Interviewer: What is the target?

Designer: A HeH/LEM domain-containing protein, possibly just one domain of it. The site spans a strand around valines, neighboring loops and a helix.

Interviewer: The target sequence is: MLIKNIKPAVVVLNGMTVLAPMQEAEVADNDAGVLSLVESGHLEVLEQPKSEPPKQEDVTKMTVEQLRQYLTEKGVEFASDAKKENLLALAGAQ

The starting nanobody, numbered sequentially, is: QVQLQESGGGLVQAGGSLRLSCAASGRTFGIDAMGWFRQAPGKEREFVATVIKSIDRYVYADFVKGRFTLSRDNAKNMVYLQMNSLKPEDTAVYYCGAAEPTEYYNSYVYEYYWGQGTQVTVSS

Predicted complex (target, then binder):
Amino acid sequence: MLIKNIKPAVVVLNGMTVLAPMQEAEVADNDAGVLSLVESGHLEVLEQPKSEPPKQEDVTKMTVEQLRQYLTEKGVEFASDAKKENLLALAGAQ
Amino acid sequence: QVQLQESGGGLVQAGGSLRLSCAASGRTFGIDAMGWFRQAPGKEREFVATVIKSIDRYVYADFVKGRFTLSRDNAKNMVYLQMNSLKPEDTAVYYCGAAEPTEYYNSYVYEYYWGQGTQVTVSS
């Protein structure tokens, strides 16, 4: 799940990750603190984990299927079981 | 009640330096974060830098790129922003902010209160 800090506030996730205003982070879908901050309006979900794709050019907003298509078009090889984090890393290297 | 007093603003030529100071006074015992935001005419208030004292963590906006350095004096409840290599784009009112933590499970939110601001003007 990709989230963004949309308030003029600083968020510290799980005592470790500091998220400044307008910063984005990939987080677990079931983190109670994160979900509470989304509900309170401090965090906005930019990308759901669901695979239903809007067609987008921004790799940070792409689903796993969109990332696979993007990398294939670029001629980049990846494992058939590659996770989204791995695919994002490959896409960012381009 | 917490009062924030900014100082150190002014007019400077591009490439120059300024040092902003902010003192917090009043009921300061709950303050765990202090930092700086800025607002240029016709723009929204923008994050510059903050420190979170309890975890000794300094955070800067991407546009800072090492040009600004935040420092603090905990005994005096002060923070300082050293601004070097100033550009005309840095022209804004700079607001000191302070925040207390609000807990959300094992996470925390620091919502800032603001001072009156100090004007920084960088001429080309």

How do they meet?

Designer: The binder's CDR3 loop, home to positions 103 to 112, pairs backbones with target V10, V12, N14 and G15 and leans on the helix. CDR2, including positions 52 to 59, reaches target V12 and V18. All structures and binding effects here are model predictions, and experiments might show otherwise.

Interviewer: The first design mutates the binder from I to P at position 52, Y to L at 104 and Y to V at 108. I52 grazes target V10 and V12, Y104 touches L37 and S40, and Y108 pairs backbones with V12.

Designer: It is predicted to be deleterious. V108 keeps the pairing, but P52 lacks steady contact and L104 loses target S40, suggesting that reduced coverage hurts.

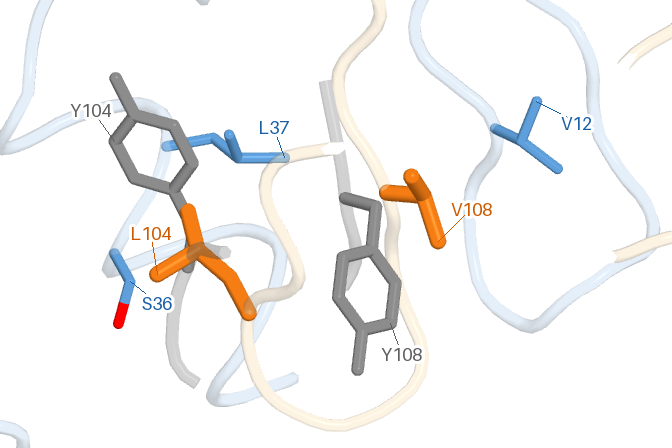
Y to L at position 104 and Y to V at 108 near target V12 and L37, with old side chains gray, new ones orange and target residues blue. Only one of the repeated predictions is pictured each time, with dashes for its possible hydrogen bonds; the description keeps to bonds found in a majority of the models.

Interviewer: What about R to K at position 57, Y to R at 105 and S to G at 107? R57 hydrogen-bonds to target M16, Y105 covers A32, G33 and S36, and S107 contacts L13 and N14.

Designer: That is a much poorer predicted binder. Both old hydrogen bonds vanish and R105 retains only target A32. Small helix residues probably suit a flat ring better than a flexible, charged chain.

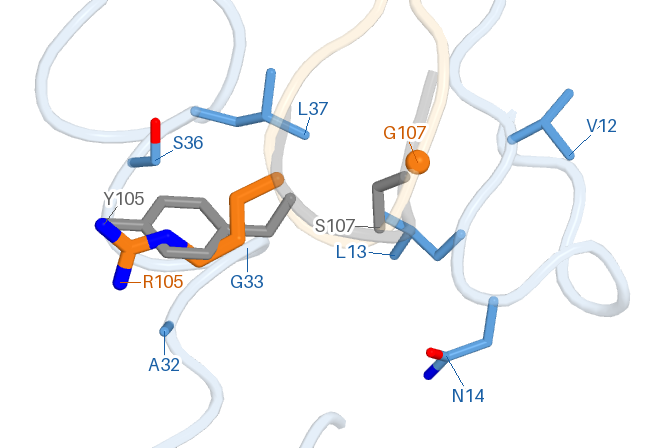
S to G at position 107 and Y to R at 105 near target N14 and A32.

Interviewer: Take S to H at position 107, Y to M at 108 and Y to F at 112. S107 contacts target L13 and N14, Y108 pairs with V12, and Y112 touches A9 and V10.

Designer: This is predicted to be beneficial, and all three enter the baseline. H107 adds packing on target N14, G33, V34 and L37 and a hydrogen bond to D31. M108 and F112 preserve existing contacts, so histidine, a polar ring bridging strand and helix, is the likeliest contributor.

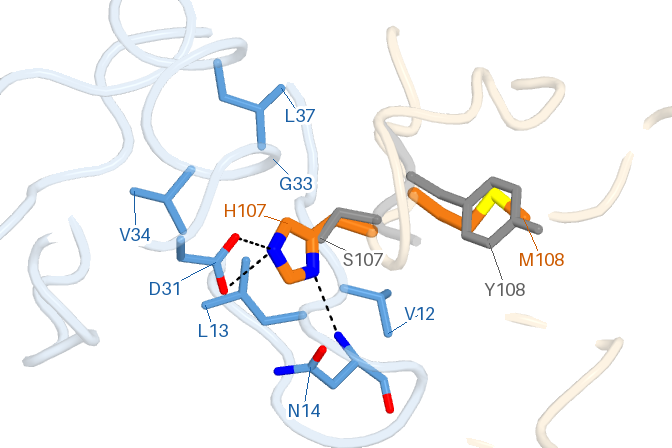
S to H at position 107 and Y to M at 108 near target V12, D31 and L37.

Interviewer: And I to L at position 55, Y to N at 104 and E to F at 111? I55 touches target V12, Y104 touches L37, and E111 hydrogen-bonds to H42.

Designer: The combination is computed to be highly unfavorable, with no reliable binding arrangement. Phenylalanine cannot replace glutamate's hydrogen bond, though any of the three could be responsible.

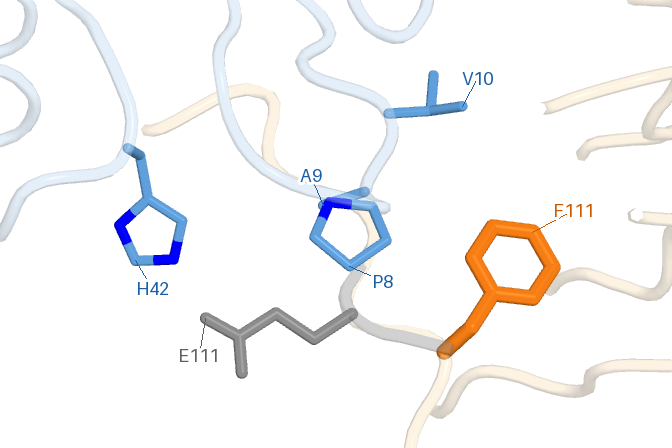
E to F at position 111, overlaid on the earlier pose, near target A9 and H42.

Interviewer: Suppose we have H to N at position 107, M to Y at 108 and F to Y at 112. H107 bridges target strand and helix, M108 pairs with V12, and F112 touches A9 and V10.

Designer: They are predicted to be harmful. The tyrosines keep those contacts. N107 hydrogen-bonds to the target backbone at N14 and G33 but misses D31 and V34, so it probably fills the space less well.

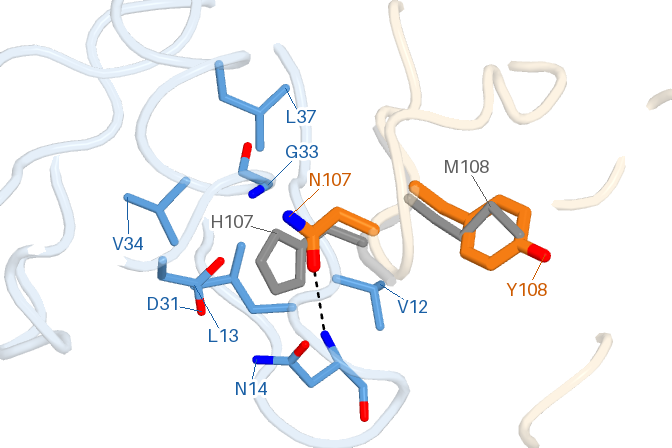
H to N at position 107 and M to Y at 108 near target V12, D31 and V34.

Interviewer: How about Y to N at position 104, H to Y at 107 and Y to T at 110? Y104 touches target L37, H107 bonds to N14 and D31, and Y110 covers V10 and V12.

Designer: The predicted effect is severely deleterious, and the binder's placement becomes uncertain. Two rings are lost, and tyrosine may be too large for position 107.

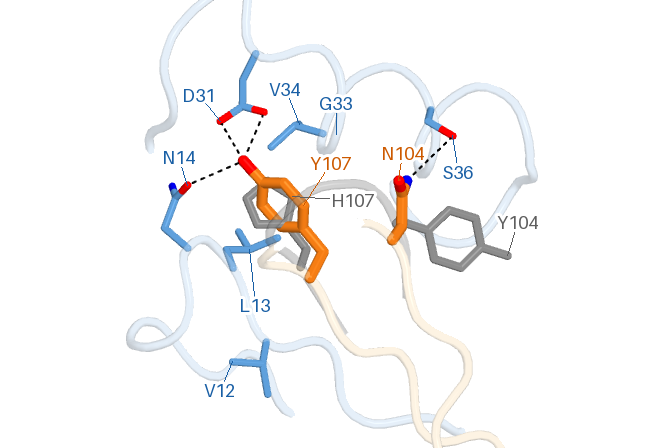
H to Y at position 107 and Y to N at 104 near target D31 and S36.

Interviewer: Consider N to S at position 106, M to F at 108 and Y to W at 110. The old residues pair backbones with target N14, V12 and V10, respectively.

Designer: This better predicted binder becomes the baseline. All three pairings survive, S106 adds a hydrogen bond to target N14, and W110 rests on V12. Binder F112 now pairs with target P8, though binder R57 loses its hold. Longer backbone pairing may explain the gain.

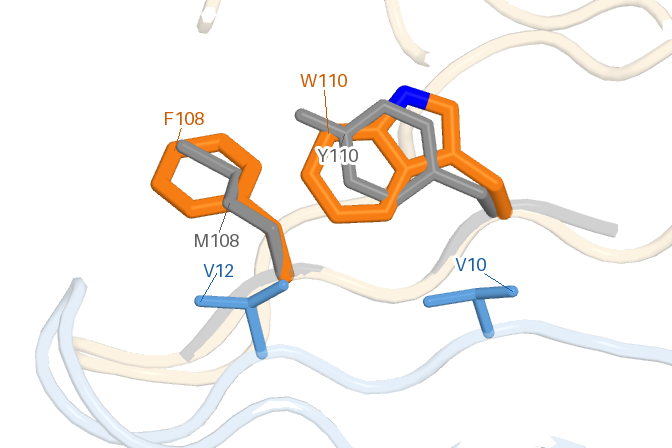
Y to W at position 110 and M to F at 108 near target V10 and V12.

Interviewer: Then I to V at position 55, Y to R at 105 and F to L at 112? I55 grazes target V12, Y105 covers A32 and G33, and F112 contacts P8 and A9.

Designer: That is predicted to be very harmful, leaving no dependable docking. Removing two interface rings is a plausible cause.

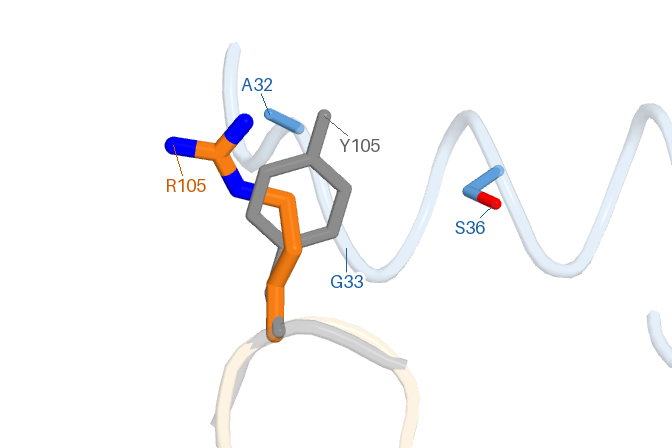
Y to R at position 105 near target A32, G33 and S36.

Interviewer: What of R to H at position 57, Y to L at 104 and F to R at 112? R57 brushes target M16 and V18, Y104 touches L37 and H42, and F112 contacts P8 and A9.

Designer: It is a far poorer predicted binder, with no trustworthy pose. Arginine may suit the nonpolar target P8 and A9 badly, and leucine offers the helix less surface.

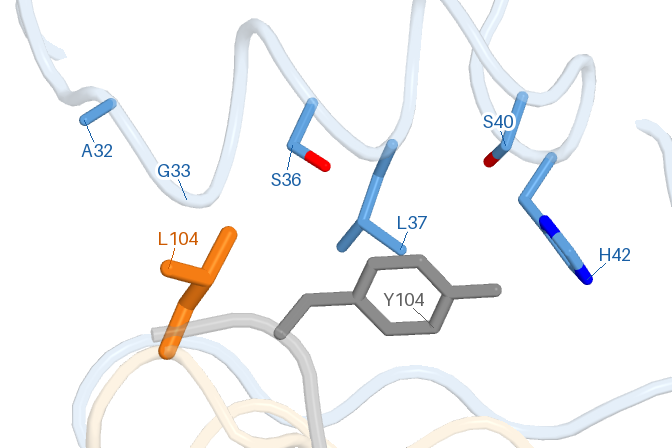
Y to L at position 104 near target L37, S40 and H42.

Interviewer: Take E to R at position 103, Y to W at 104 and F to M at 108. E103 has no lasting target contact, Y104 touches L37 and H42, and F108 pairs with V12.

Designer: These are computed to be favorable and join the baseline. W104 spreads over target S36, L37, S40 and H42, so its broader ring may help. M108 keeps the pairing. R103 has no steady contact to explain any contribution.

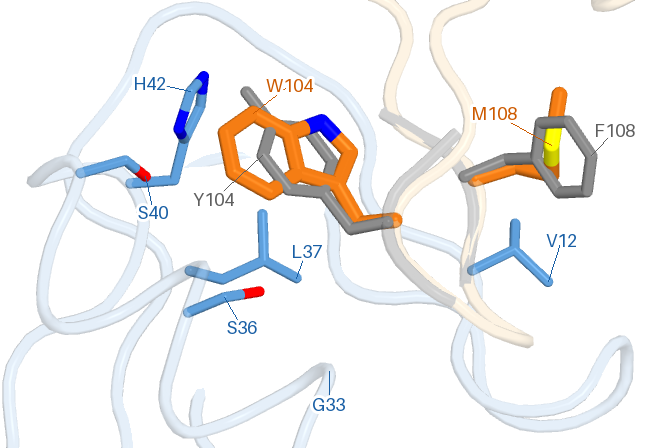
Y to W at position 104 and F to M at 108 near target V12, L37 and S40.

Interviewer: And W to Y at position 104, H to S at 107 and F to Y at 112? W104 covers the target helix, H107 bridges it to the strand, and F112 contacts P8 and A9.

Designer: The prediction is unfavorable. Both tyrosines keep the same partners, whereas S107 loses target D31 and the helix, which points toward histidine's loss.

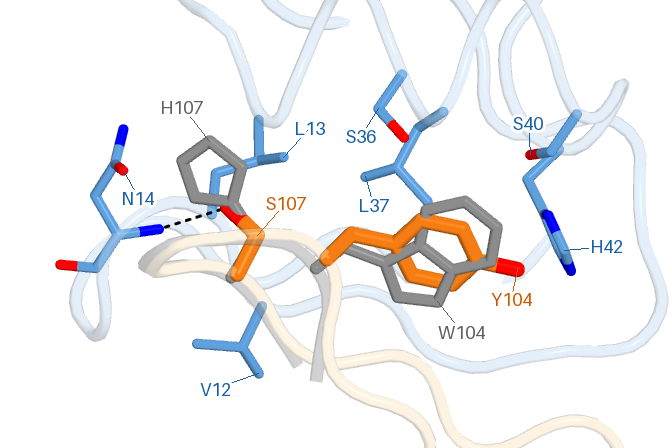
H to S at position 107 and W to Y at 104 near target N14 and L37.

Interviewer: What about K to R at position 53, W to Y at 110 and F to Y at 112? K53 has no stable contact, W110 covers target V10 and V12, and F112 pairs with P8.

Designer: Together they are predicted to be deleterious. R53 stays unengaged and Y110 keeps its partners, but the pairing with target P8 disappears and binder H107 loses some packing. The loop may sit less snugly.

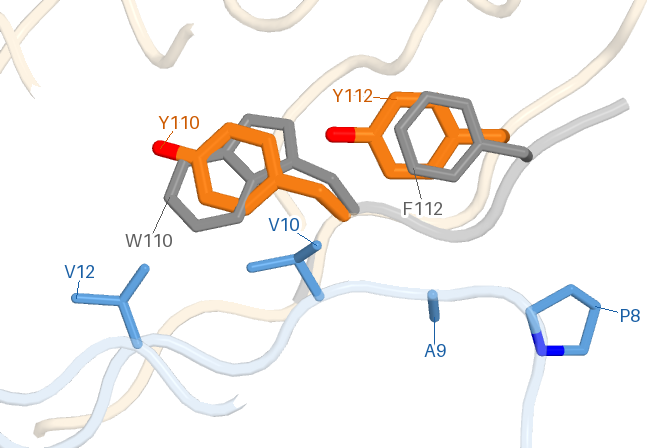
W to Y at position 110 and F to Y at 112 near target P8 and V10.

Interviewer: Suppose Y to F at position 105, S to Y at 106 and E to G at 111. Y105 covers target A32 and G33, S106 bonds to N14, and E111 to H42.

Designer: That is computed to be strongly unfavorable, without a credible pose. Glycine removes the side chain bonding to target H42 and may loosen the loop.

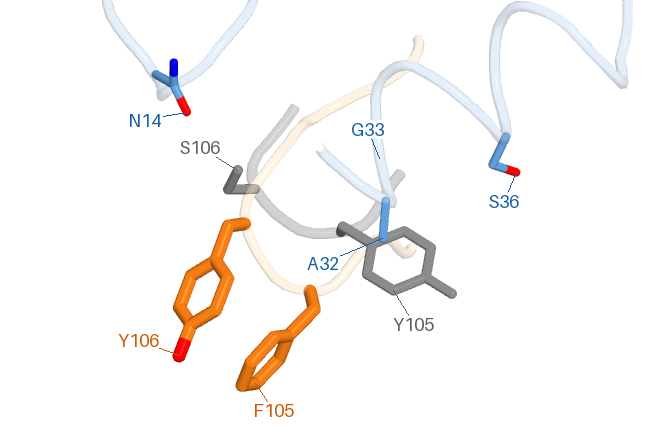
Y to F at position 105 and S to Y at 106 near target N14 and A32.

Interviewer: How about R to K at position 57, Y to L at 105 and S to W at 106? R57 skims target V18, Y105 covers A32 and G33, and S106 bonds to N14.

Designer: It is a poorer predicted binder. Yet K57 and L105 keep their partners, and W106 adds target D31, so the contacts don't explain this.

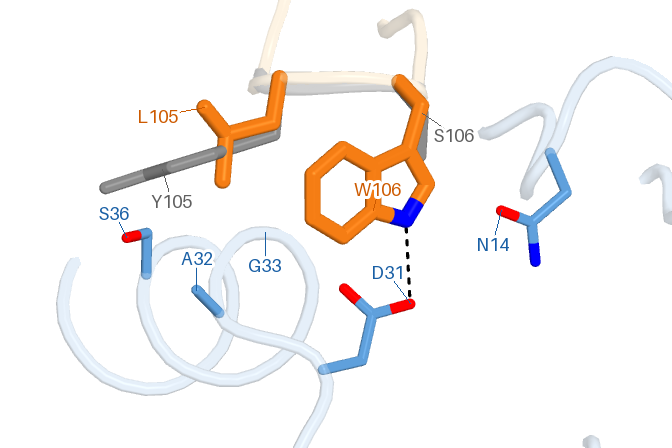
S to W at position 106 and Y to L at 105 near target N14, D31 and A32.

Interviewer: Consider I to V at position 52, Y to F at 105 and E to R at 111. I52 touches target V10, Y105 covers A32 and G33, and E111 contacts A9 and H42.

Designer: The set is predicted to be very harmful, and no convincing complex emerges. Reversing the charge beside target K7 and H42 may contribute, as might losing tyrosine's hydroxyl.

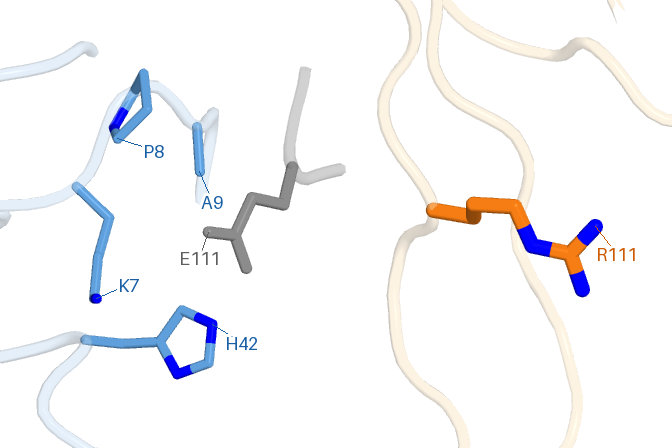
E to R at position 111, overlaid on the earlier pose, near target K7 and H42.

Interviewer: And S to W at position 106, H to S at 107 and E to M at 111? S106 bonds to target N14, H107 to N14 and D31, and E111 to H42.

Designer: That is a much poorer predicted binder. W106 keeps only backbone pairing, S107 loses target D31 and the helix, and M111 lies against K7, P8 and A9. Packing apparently cannot replace the lost polar anchors.

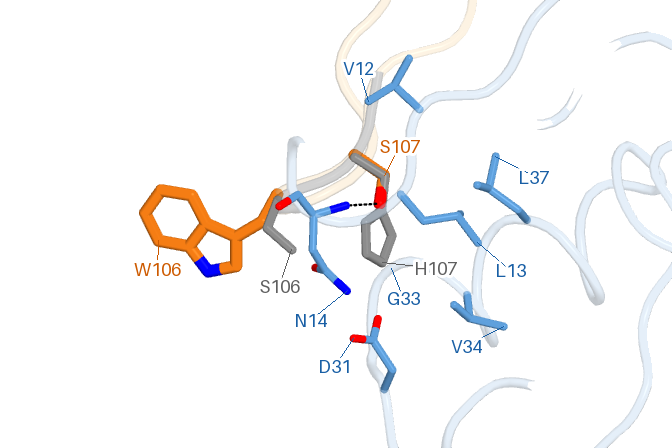
H to S at position 107 and S to W at 106 near target N14 and D31.

Interviewer: What of V to A at position 59, V to S at 109 and W to Y at 110? V59 touches target V18, V109 touches V11 and L37, and W110 covers V10 and V12.

Designer: This is predicted to be harmful. A59 and Y110 keep their partners, but S109 trades nonpolar packing for a hydrogen bond to target H42, probably a poor exchange. Binder F112 also stops pairing with target P8.

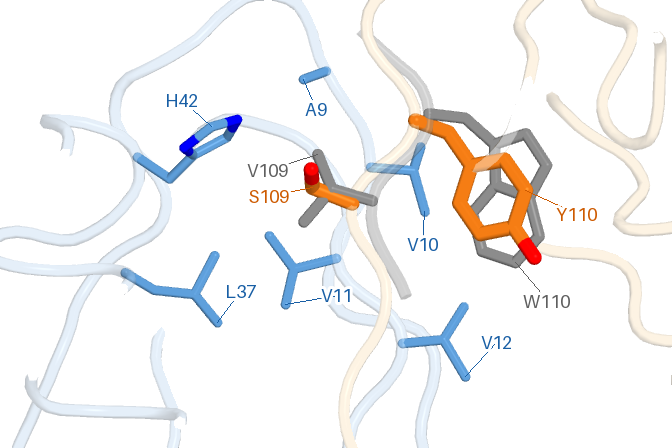
V to S at position 109 and W to Y at 110 near target V11, L37 and H42.

Interviewer: Which design is best overall?

Designer: The one carrying R103, W104, S106, H107, M108, W110 and F112, a far better predicted binder than the start, with a confidently modelled interface.

Its sequence is: QVQLQESGGGLVQAGGSLRLSCAASGRTFGIDAMGWFRQAPGKEREFVATVIKSIDRYVYADFVKGRFTLSRDNAKNMVYLQMNSLKPEDTAVYYCGAAEPTRWYSHMVWEFYWGQGTQVTVSS

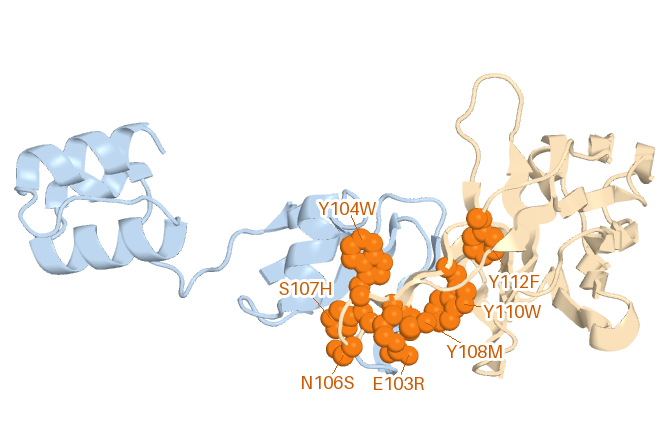
The final complex, with target pale blue, binder pale orange and mutated side chains as orange spheres.

Interviewer: So what does this target want?

Designer: The predictions favor a CDR3 pairing backbones with target P8, V10, V12 and N14. In the binder, they favor histidine at 107 between strand and helix, broad aromatics at 104 and 110, tyrosine at 105, small polar serine at 106, nonpolar valine at 109, glutamate at 111 for target H42, and phenylalanine at 112. Position 108 pairs through its backbone with every side chain tried. Outside CDR3, binder I52, V59, F37, F47 and W114 add nonpolar packing.

Since mutations come in groups, individual credit remains an inference. Still, the predictions argue against replacing the binder's H107 or E111, stripping its interface rings, or putting arginine against the target's small nonpolar residues.